# Nanobody substitutions against a Kurthia GRAM domain

How can a nanobody grip a surface that mixes oily side chains, acidic groups and exposed backbone? This site on a GRAM domain protein from Kurthia presents all three, calling for both close packing and suitable polar partners.

Target sequence: MENTTSISTHLHAFLNKNERVQVQLVGNFAYVHAETKGTLFATNERICFYAHDDSAFLTFDYYEIDAVILHPDEVIFYNQGERHILSDIEQGNVEEFNQFVIDRMQIKS

Starting nanobody: QVQLQESGGGLVQAGGSLKLSCTASGLTLSNYNMGWFRQIARKKREFVASILAISGKTNYLDSVKGRFIISRDDAKNTLYLQMNSLKPEDTAVYYCAAIPYKNWFRDDEFWDYWGQGTQVTVSS

The two are predicted to dock like this:
Amino acid sequence: MENTTSISTHLHAFLNKNERVQVQLVGNFAYVHAETKGTLFATNERICFYAHDDSAFLTFDYYEIDAVILHPDEVIFYNQGERHILSDIEQGNVEEFNQFVIDRMQIKS
Amino acid sequence: QVQLQESGGGLVQAGGSLKLSCTASGLTLSNYNMGWFRQIARKKREFVASILAISGKTNYLDSVKGRFIISRDDAKNTLYLQMNSLKPEDTAVYYCAAIPYKNWFRDDEFWDYWGQGTQVTVSS
């Protein structure tokens, strides 16, 4: 049986017309009262998280990000005073992701 | 202040169609992800369909995909659900719901505004 749905198809359903994913990571993202596996990605417009179980899609505008805390194995950022962590990263480059986000924060500030 | 009011429910035979409407006041639809949920007796409320505020893209419960069509009319501040090829298992109370545009959740507990519901009964 062929899988007719992919992660990129689900991501496309939530993205704006001219929004493009630039960097992404796969790992466990803490939100609400749980951690869930998904893709954290930075686009030309914002940071987004897509839960792989199709339970949630979250967005974080660059101008609302207060800080990025550098860590070799995790992505840690603050958005409007709340800390967000992507852990157990299976795919992607943490350093590249952090640098992209930091560069975008400077453009939006 | 915010009110969502559903209409268009009723009794219909299997294979029939109904069109539900949800008129909003106190909010502007284009700032919200809008959705339909349904509650079948003794079960938790389940996601049926949504339409995203900015992109207009739609999502559907697998069992209704191809039969139900969500749409909106921003000028009338009204959300619609066209339900075709109805089956007895579609019998439920249908609710209109809204959540601000930035986030979307499948779980009903995260949605901010709700209508009172409209009964849809599909007889065989």

All structures and outcomes here are computed predictions, with no binding measurements behind them. Numbering runs sequentially along each chain, without an antibody scheme.

Initially, the binder's CDR3 loop runs along the target's strand at Ala56 to Thr59, while CDR2 meets the helix around target Phe14. Each candidate makes substitutions in the parent, the best binder so far.

## Serine 55 to aspartate, phenylalanine 105 to leucine

Suppose someone makes both substitutions. Is that an upgrade for binding?

Result: No, a large predicted downgrade, with no reliable pose. In the parent, binder Ser55 in CDR2 only grazes the target, while Phe105 in CDR3 packs against target Tyr31, Ala56 and Leu58. Losing the ring or adding a charge could be responsible.

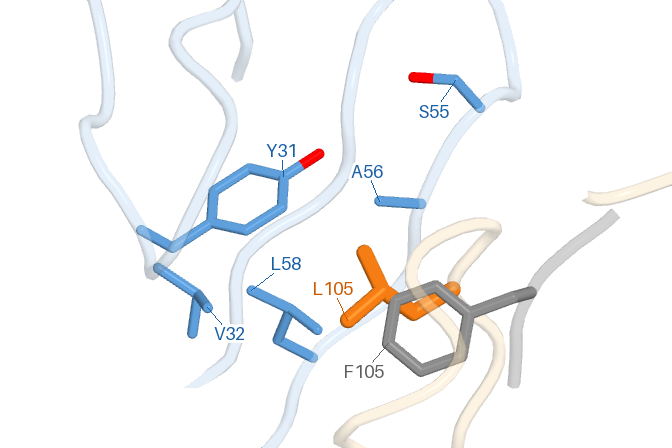
Phenylalanine 105 to leucine near target Tyr31, Ala56 and Leu58, with the old side chain gray, the new one orange and target residues blue. Throughout, dashed lines are the polar contacts of just the one model drawn; only those that persist from model to model count as bonds in the text.

## Asparagine 103 to serine, tryptophan 104 to isoleucine

Would I regret ordering this CDR3 pair?

Result: Probably; predicted binding gets far worse, and placement becomes uncertain. Binder Asn103 normally touches target Leu58 and hydrogen-bonds to the Thr59 backbone. Binder Trp104 covers target Phe14, Ser55 and Ala56 and pairs backbones with Phe57. Smaller residues may leave gaps at either position.

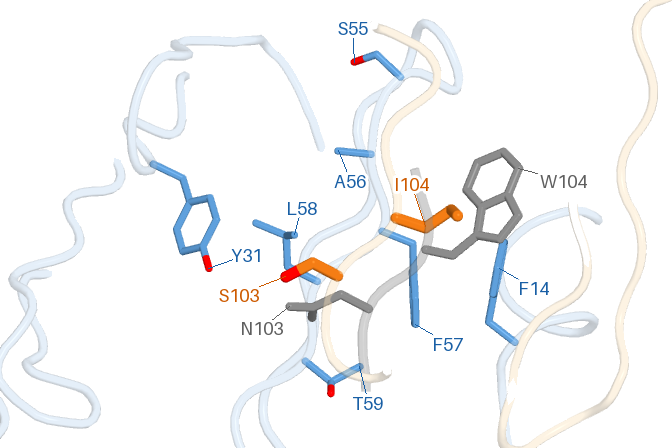
Asparagine 103 to serine and tryptophan 104 to isoleucine near target Phe14, Phe57, Leu58 and Thr59.

## Leucine 29 to phenylalanine, phenylalanine 105 to tyrosine

Do these substitutions make the binder less effective?

Result: No, it is predicted to be more effective, and becomes the parent. Binder Tyr105 keeps the ring's packing against target Tyr31, Ala56 and Leu58. Position 29, in CDR1, makes no lasting contact before or after. These contacts neither explain the gain nor assign the credit.

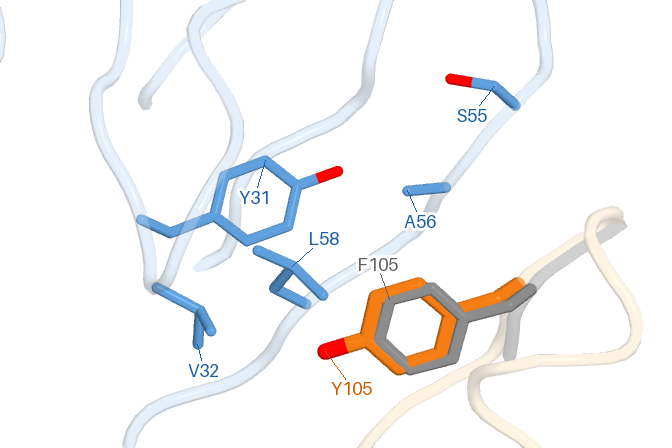
Phenylalanine 105 to tyrosine near target Tyr31, Ala56 and Leu58.

## Tryptophan 104 to asparagine

Suppose this is the only substitution. Is it an upgrade?

Result: No, a large predicted downgrade, without a trustworthy pose. A small polar amide probably cannot replace the broad ring that binder Trp104 lays against target Phe14 and Ala56.

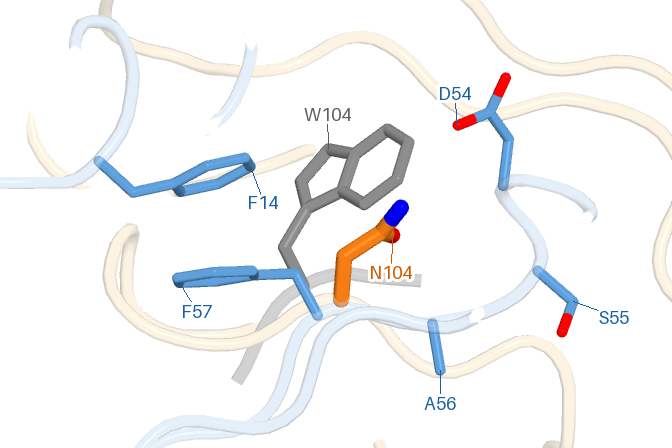
Tryptophan 104 to asparagine near target Phe14, Ala56 and Phe57.

## Lysine 102 to arginine, tryptophan 104 to isoleucine

Is this an order I would regret?

Result: Probably; predicted binding falls sharply and no dependable pose emerges. The parent's Lys102, in CDR3, forms salt bridges with target Asp61 and Glu64, and its backbone hydrogen-bonds to Thr59. Arginine preserves the charge but changes its shape, and losing tryptophan may alone suffice.

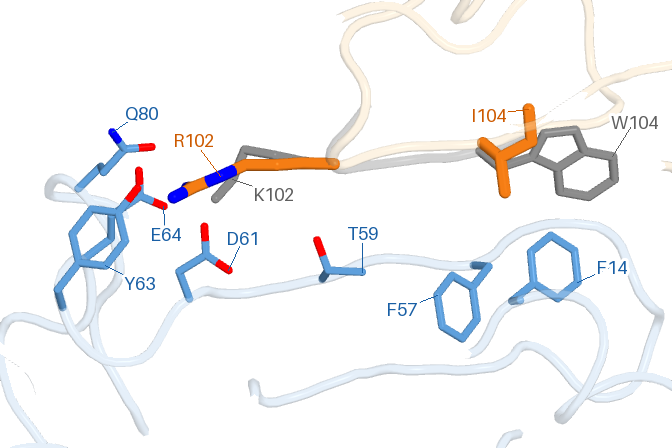
Lysine 102 to arginine and tryptophan 104 to isoleucine, overlaid on the parent's pose near target Phe14, Asp61 and Glu64.

## Serine 55 to leucine, tyrosine 105 to leucine

Does this pair weaken the binder?

Result: Yes, greatly, in a prediction that cannot place it securely. Leucine may cover target Tyr31, Ala56 and Leu58 less well than a flat ring. However, both candidates with Leu105 also enlarge binder Ser55, which skims target Ala13 and Asn16, so the cause remains ambiguous.

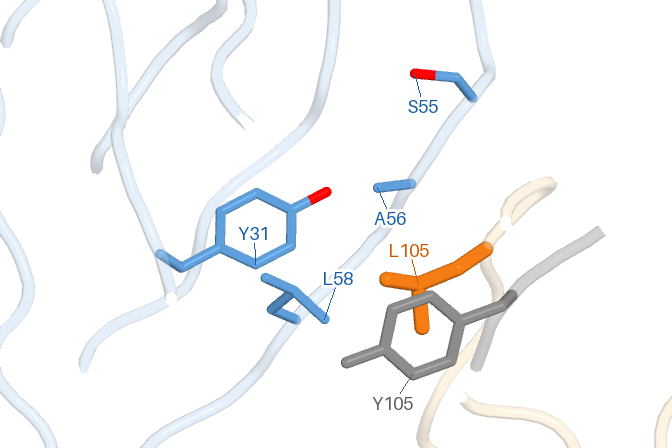
Tyrosine 105 to leucine near target Tyr31, Ala56 and Leu58.

## Isoleucine 54 to valine, arginine 106 to isoleucine

Suppose both go in. Does binding improve?

Result: No, a steep predicted decline, with no settled pose. Binder Ile54 in CDR2 merely brushes target Asn16. Binder Arg106 in CDR3 hydrogen-bonds to the backbones of target Asp54 and Ser55 and forms a salt bridge with Asp54. Isoleucine's side chain offers neither charge nor hydrogen bonds, making it the likelier cause.

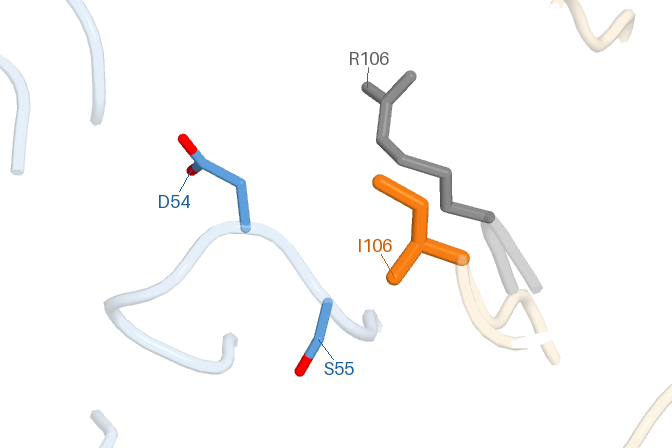
Arginine 106 to isoleucine near target Asp54 and Ser55.

## Tyrosine 101 to asparagine, arginine 106 to isoleucine

Would ordering this combination be a mistake?

Result: Probably; predicted binding is far worse and the pose is again uncertain. Binder Tyr101 in CDR3 has only a glancing contact with target Asp61. The repeated outcome suggests that Arg106 matters, although neither candidate isolates it.

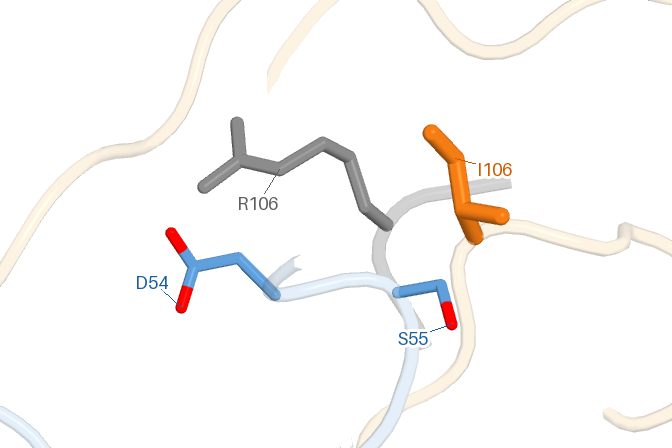
Arginine 106 to isoleucine beside target Asp54 and Ser55.

## Asparagine 59 to phenylalanine, lysine 102 to arginine

Is the binder less effective with these?

Result: Yes, far less, by prediction. Binder Phe59 in CDR2 packs against target Phe14, which asparagine only grazed, but Arg102 loses target Glu64 while keeping Asp61 and Thr59. Elsewhere, binder Ser55 and Trp104 gain contacts, while Lys57 loses a hydrogen bond and Arg106 its salt bridge. The lost polar contacts may outweigh the new packing.

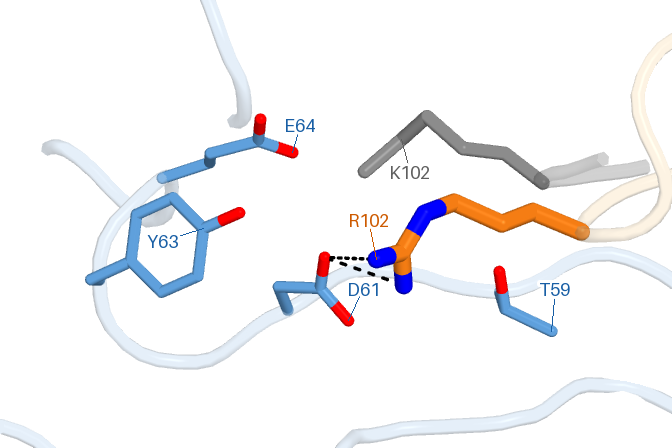
Lysine 102 to arginine near target Thr59, Asp61 and Glu64.

## Lysine 102 to valine, tryptophan 104 to isoleucine

Suppose someone swaps in both. Is that an upgrade?

Result: No, a large predicted downgrade, lacking a credible pose. Valine cannot form salt bridges with target Asp61 and Glu64, and isoleucine offers target Phe14 less surface. Either loss could contribute.

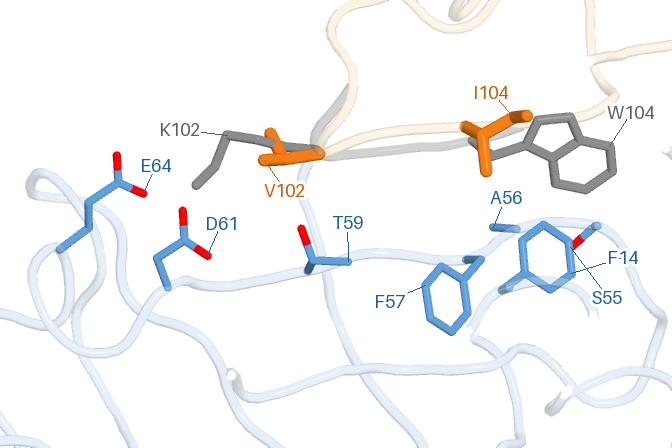
Lysine 102 to valine and tryptophan 104 to isoleucine, overlaid on the parent's pose near target Phe14, Asp61 and Glu64.

## Lysine 57 to glycine

Would I regret ordering this CDR2 substitution?

Result: No, predicted binding improves, and this becomes the parent. Binder Lys57 hydrogen-bonds to the backbones of target His12 and Leu15 and rests against Ala13. Glycine just brushes Ala13, and binder Arg106 also loses its salt bridge. The contacts do not explain the gain, though glycine might let the loop relax.

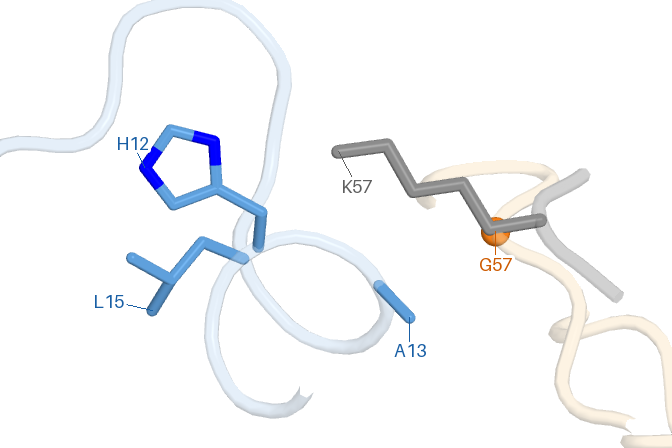
Lysine 57 to glycine near target His12, Ala13 and Leu15.

## Asparagine 59 to tryptophan, lysine 102 to arginine

Does this pair make binding less effective?

Result: Yes, predicted binding is far weaker. Binder Asn59 now packs against target Phe14, and tryptophan adds target His10 and Asp54. Arg102 keeps both salt bridges and the backbone bond. The contacts leave the decline unexplained, and either substitution could cause it.

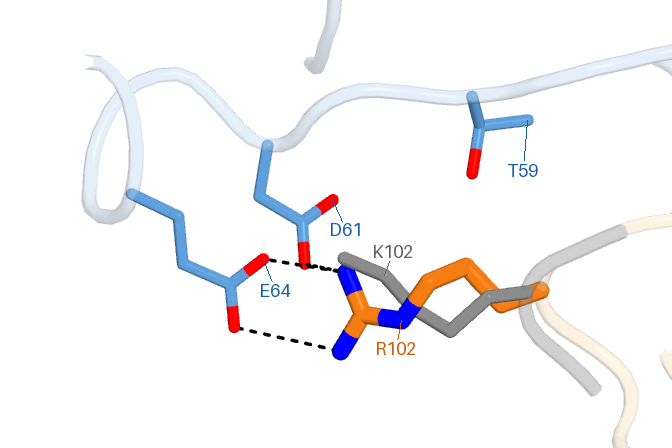
Lysine 102 to arginine beside target Thr59, Asp61 and Glu64.

## Leucine 52 to isoleucine, tryptophan 104 to threonine

Suppose these two are combined. Is that a step up?

Result: No, a predicted downgrade. Binder Ile52 in CDR2 still touches target Phe14. Thr104 retains backbone pairing with target Phe57 but loses tryptophan's packing, and binder Asn59 stops packing against Phe14. New contacts from binder Ser55 and Arg106 apparently cannot compensate.

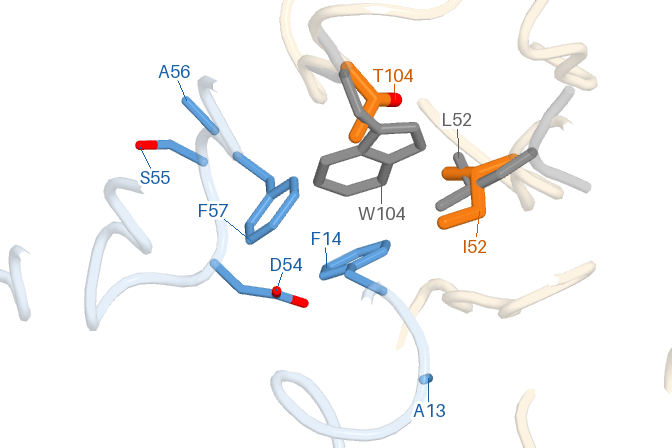
Leucine 52 to isoleucine and tryptophan 104 to threonine near target Phe14, Ala56 and Phe57.

## Asparagine 59 to serine, asparagine 103 to glutamate

Is this a purchase I would regret?

Result: Probably; predicted binding worsens. Binder Ser59 hardly reaches target Phe14. Glu103 still touches target Leu58 but loses the bond to the Thr59 backbone, perhaps because glutamate lacks asparagine's hydrogen-bond donor. Binder Tyr101 and Tyr105 gain contacts, evidently too little to offset this.

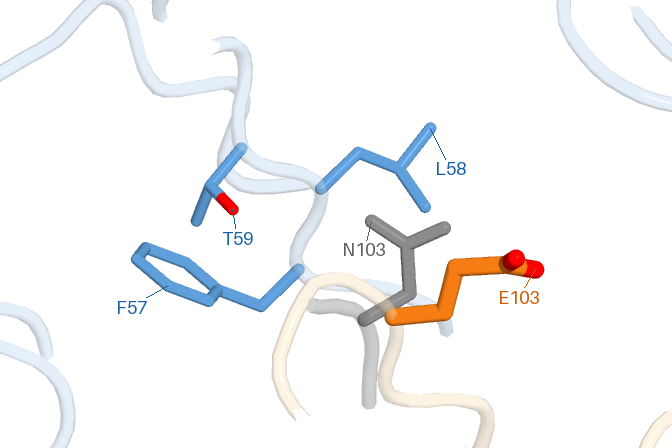
Asparagine 103 to glutamate near target Leu58 and Thr59.

## Asparagine 31 to aspartate, isoleucine 99 to leucine

Do these render the binder less effective?

Result: No, more effective in the prediction, so both enter the parent. Neither binder position, in CDR1 and CDR3 respectively, touches the target consistently before or after. An indirect effect on loop shape is possible, but the contacts give no explanation.

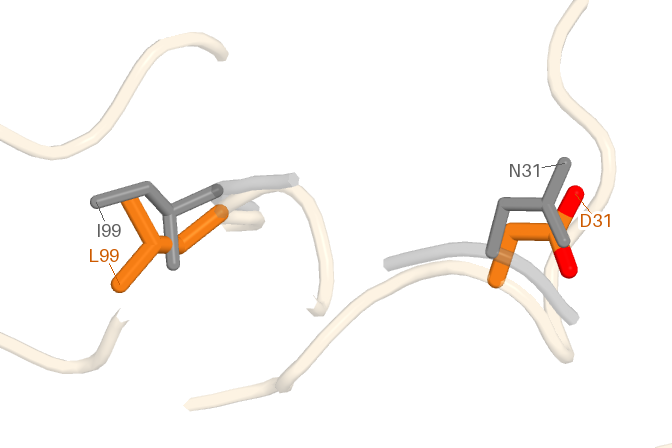
Asparagine 31 to aspartate and isoleucine 99 to leucine, with no target residue close enough to draw.

## Lysine 102 to proline

Suppose proline goes in alone. Is that an upgrade?

Result: No, a predicted downgrade. Binder Pro102 packs against target Thr59 but loses the backbone hydrogen bond and both salt bridges. Proline lacks both a charge and a backbone NH, which plausibly explains the cost.

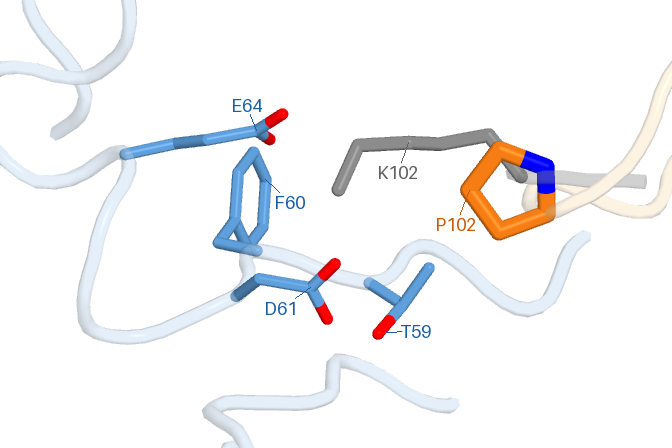
Lysine 102 to proline near target Thr59, Asp61 and Glu64.

## Leucine 52 to methionine

Would I regret ordering this one?

Result: Not really; predicted binding is about unchanged. Both hydrophobic side chains pack against target Phe14, suggesting some tolerance of shape. The parent keeps leucine.

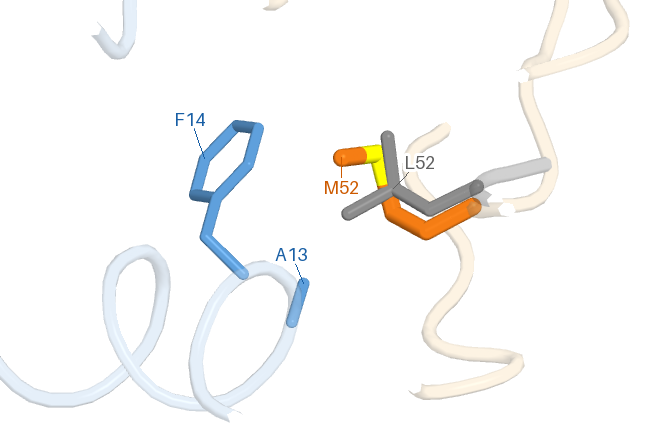
Leucine 52 to methionine near target Ala13 and Phe14.

## What this target wants

The best design carries Phe29, Asp31, Gly57, Leu99 and Tyr105. It is predicted to bind far better than the start, with a confidently modelled interface.

Final sequence: QVQLQESGGGLVQAGGSLKLSCTASGLTFSDYNMGWFRQIARKKREFVASILAISGGTNYLDSVKGRFIISRDDAKNTLYLQMNSLKPEDTAVYYCAALPYKNWYRDDEFWDYWGQGTQVTVSS

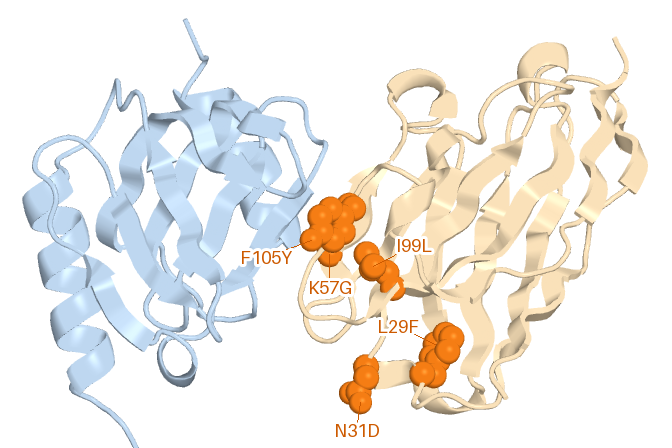
The final complex, with the target pale blue, the binder pale orange and side chains that differ from the start as orange spheres.

The predictions favor a CDR3 that combines backbone pairing with fitted side chains. Binder Trp104 has the clearest support, its broad ring covering target Phe14 and Ala56. Positively charged Lys102 suits target Asp61 and Glu64. Paired substitutions more tentatively favor an amide at binder 103 for the target Thr59 backbone, an aromatic ring at 105 for target Tyr31 and Leu58, and arginine at 106 beside target Asp54 and Ser55. Binder Phe110 touches target Val32 but is untested.

In CDR2, the predictions favor leucine or methionine at 52 and asparagine at 59 against target Phe14, with glycine at 57. They discourage shrinking Trp104 or putting proline at 102 and, less certainly, replacing Arg106, using arginine at 102 or enlarging positions 55 and 59. Extra contacts alone do not ensure better predicted binding.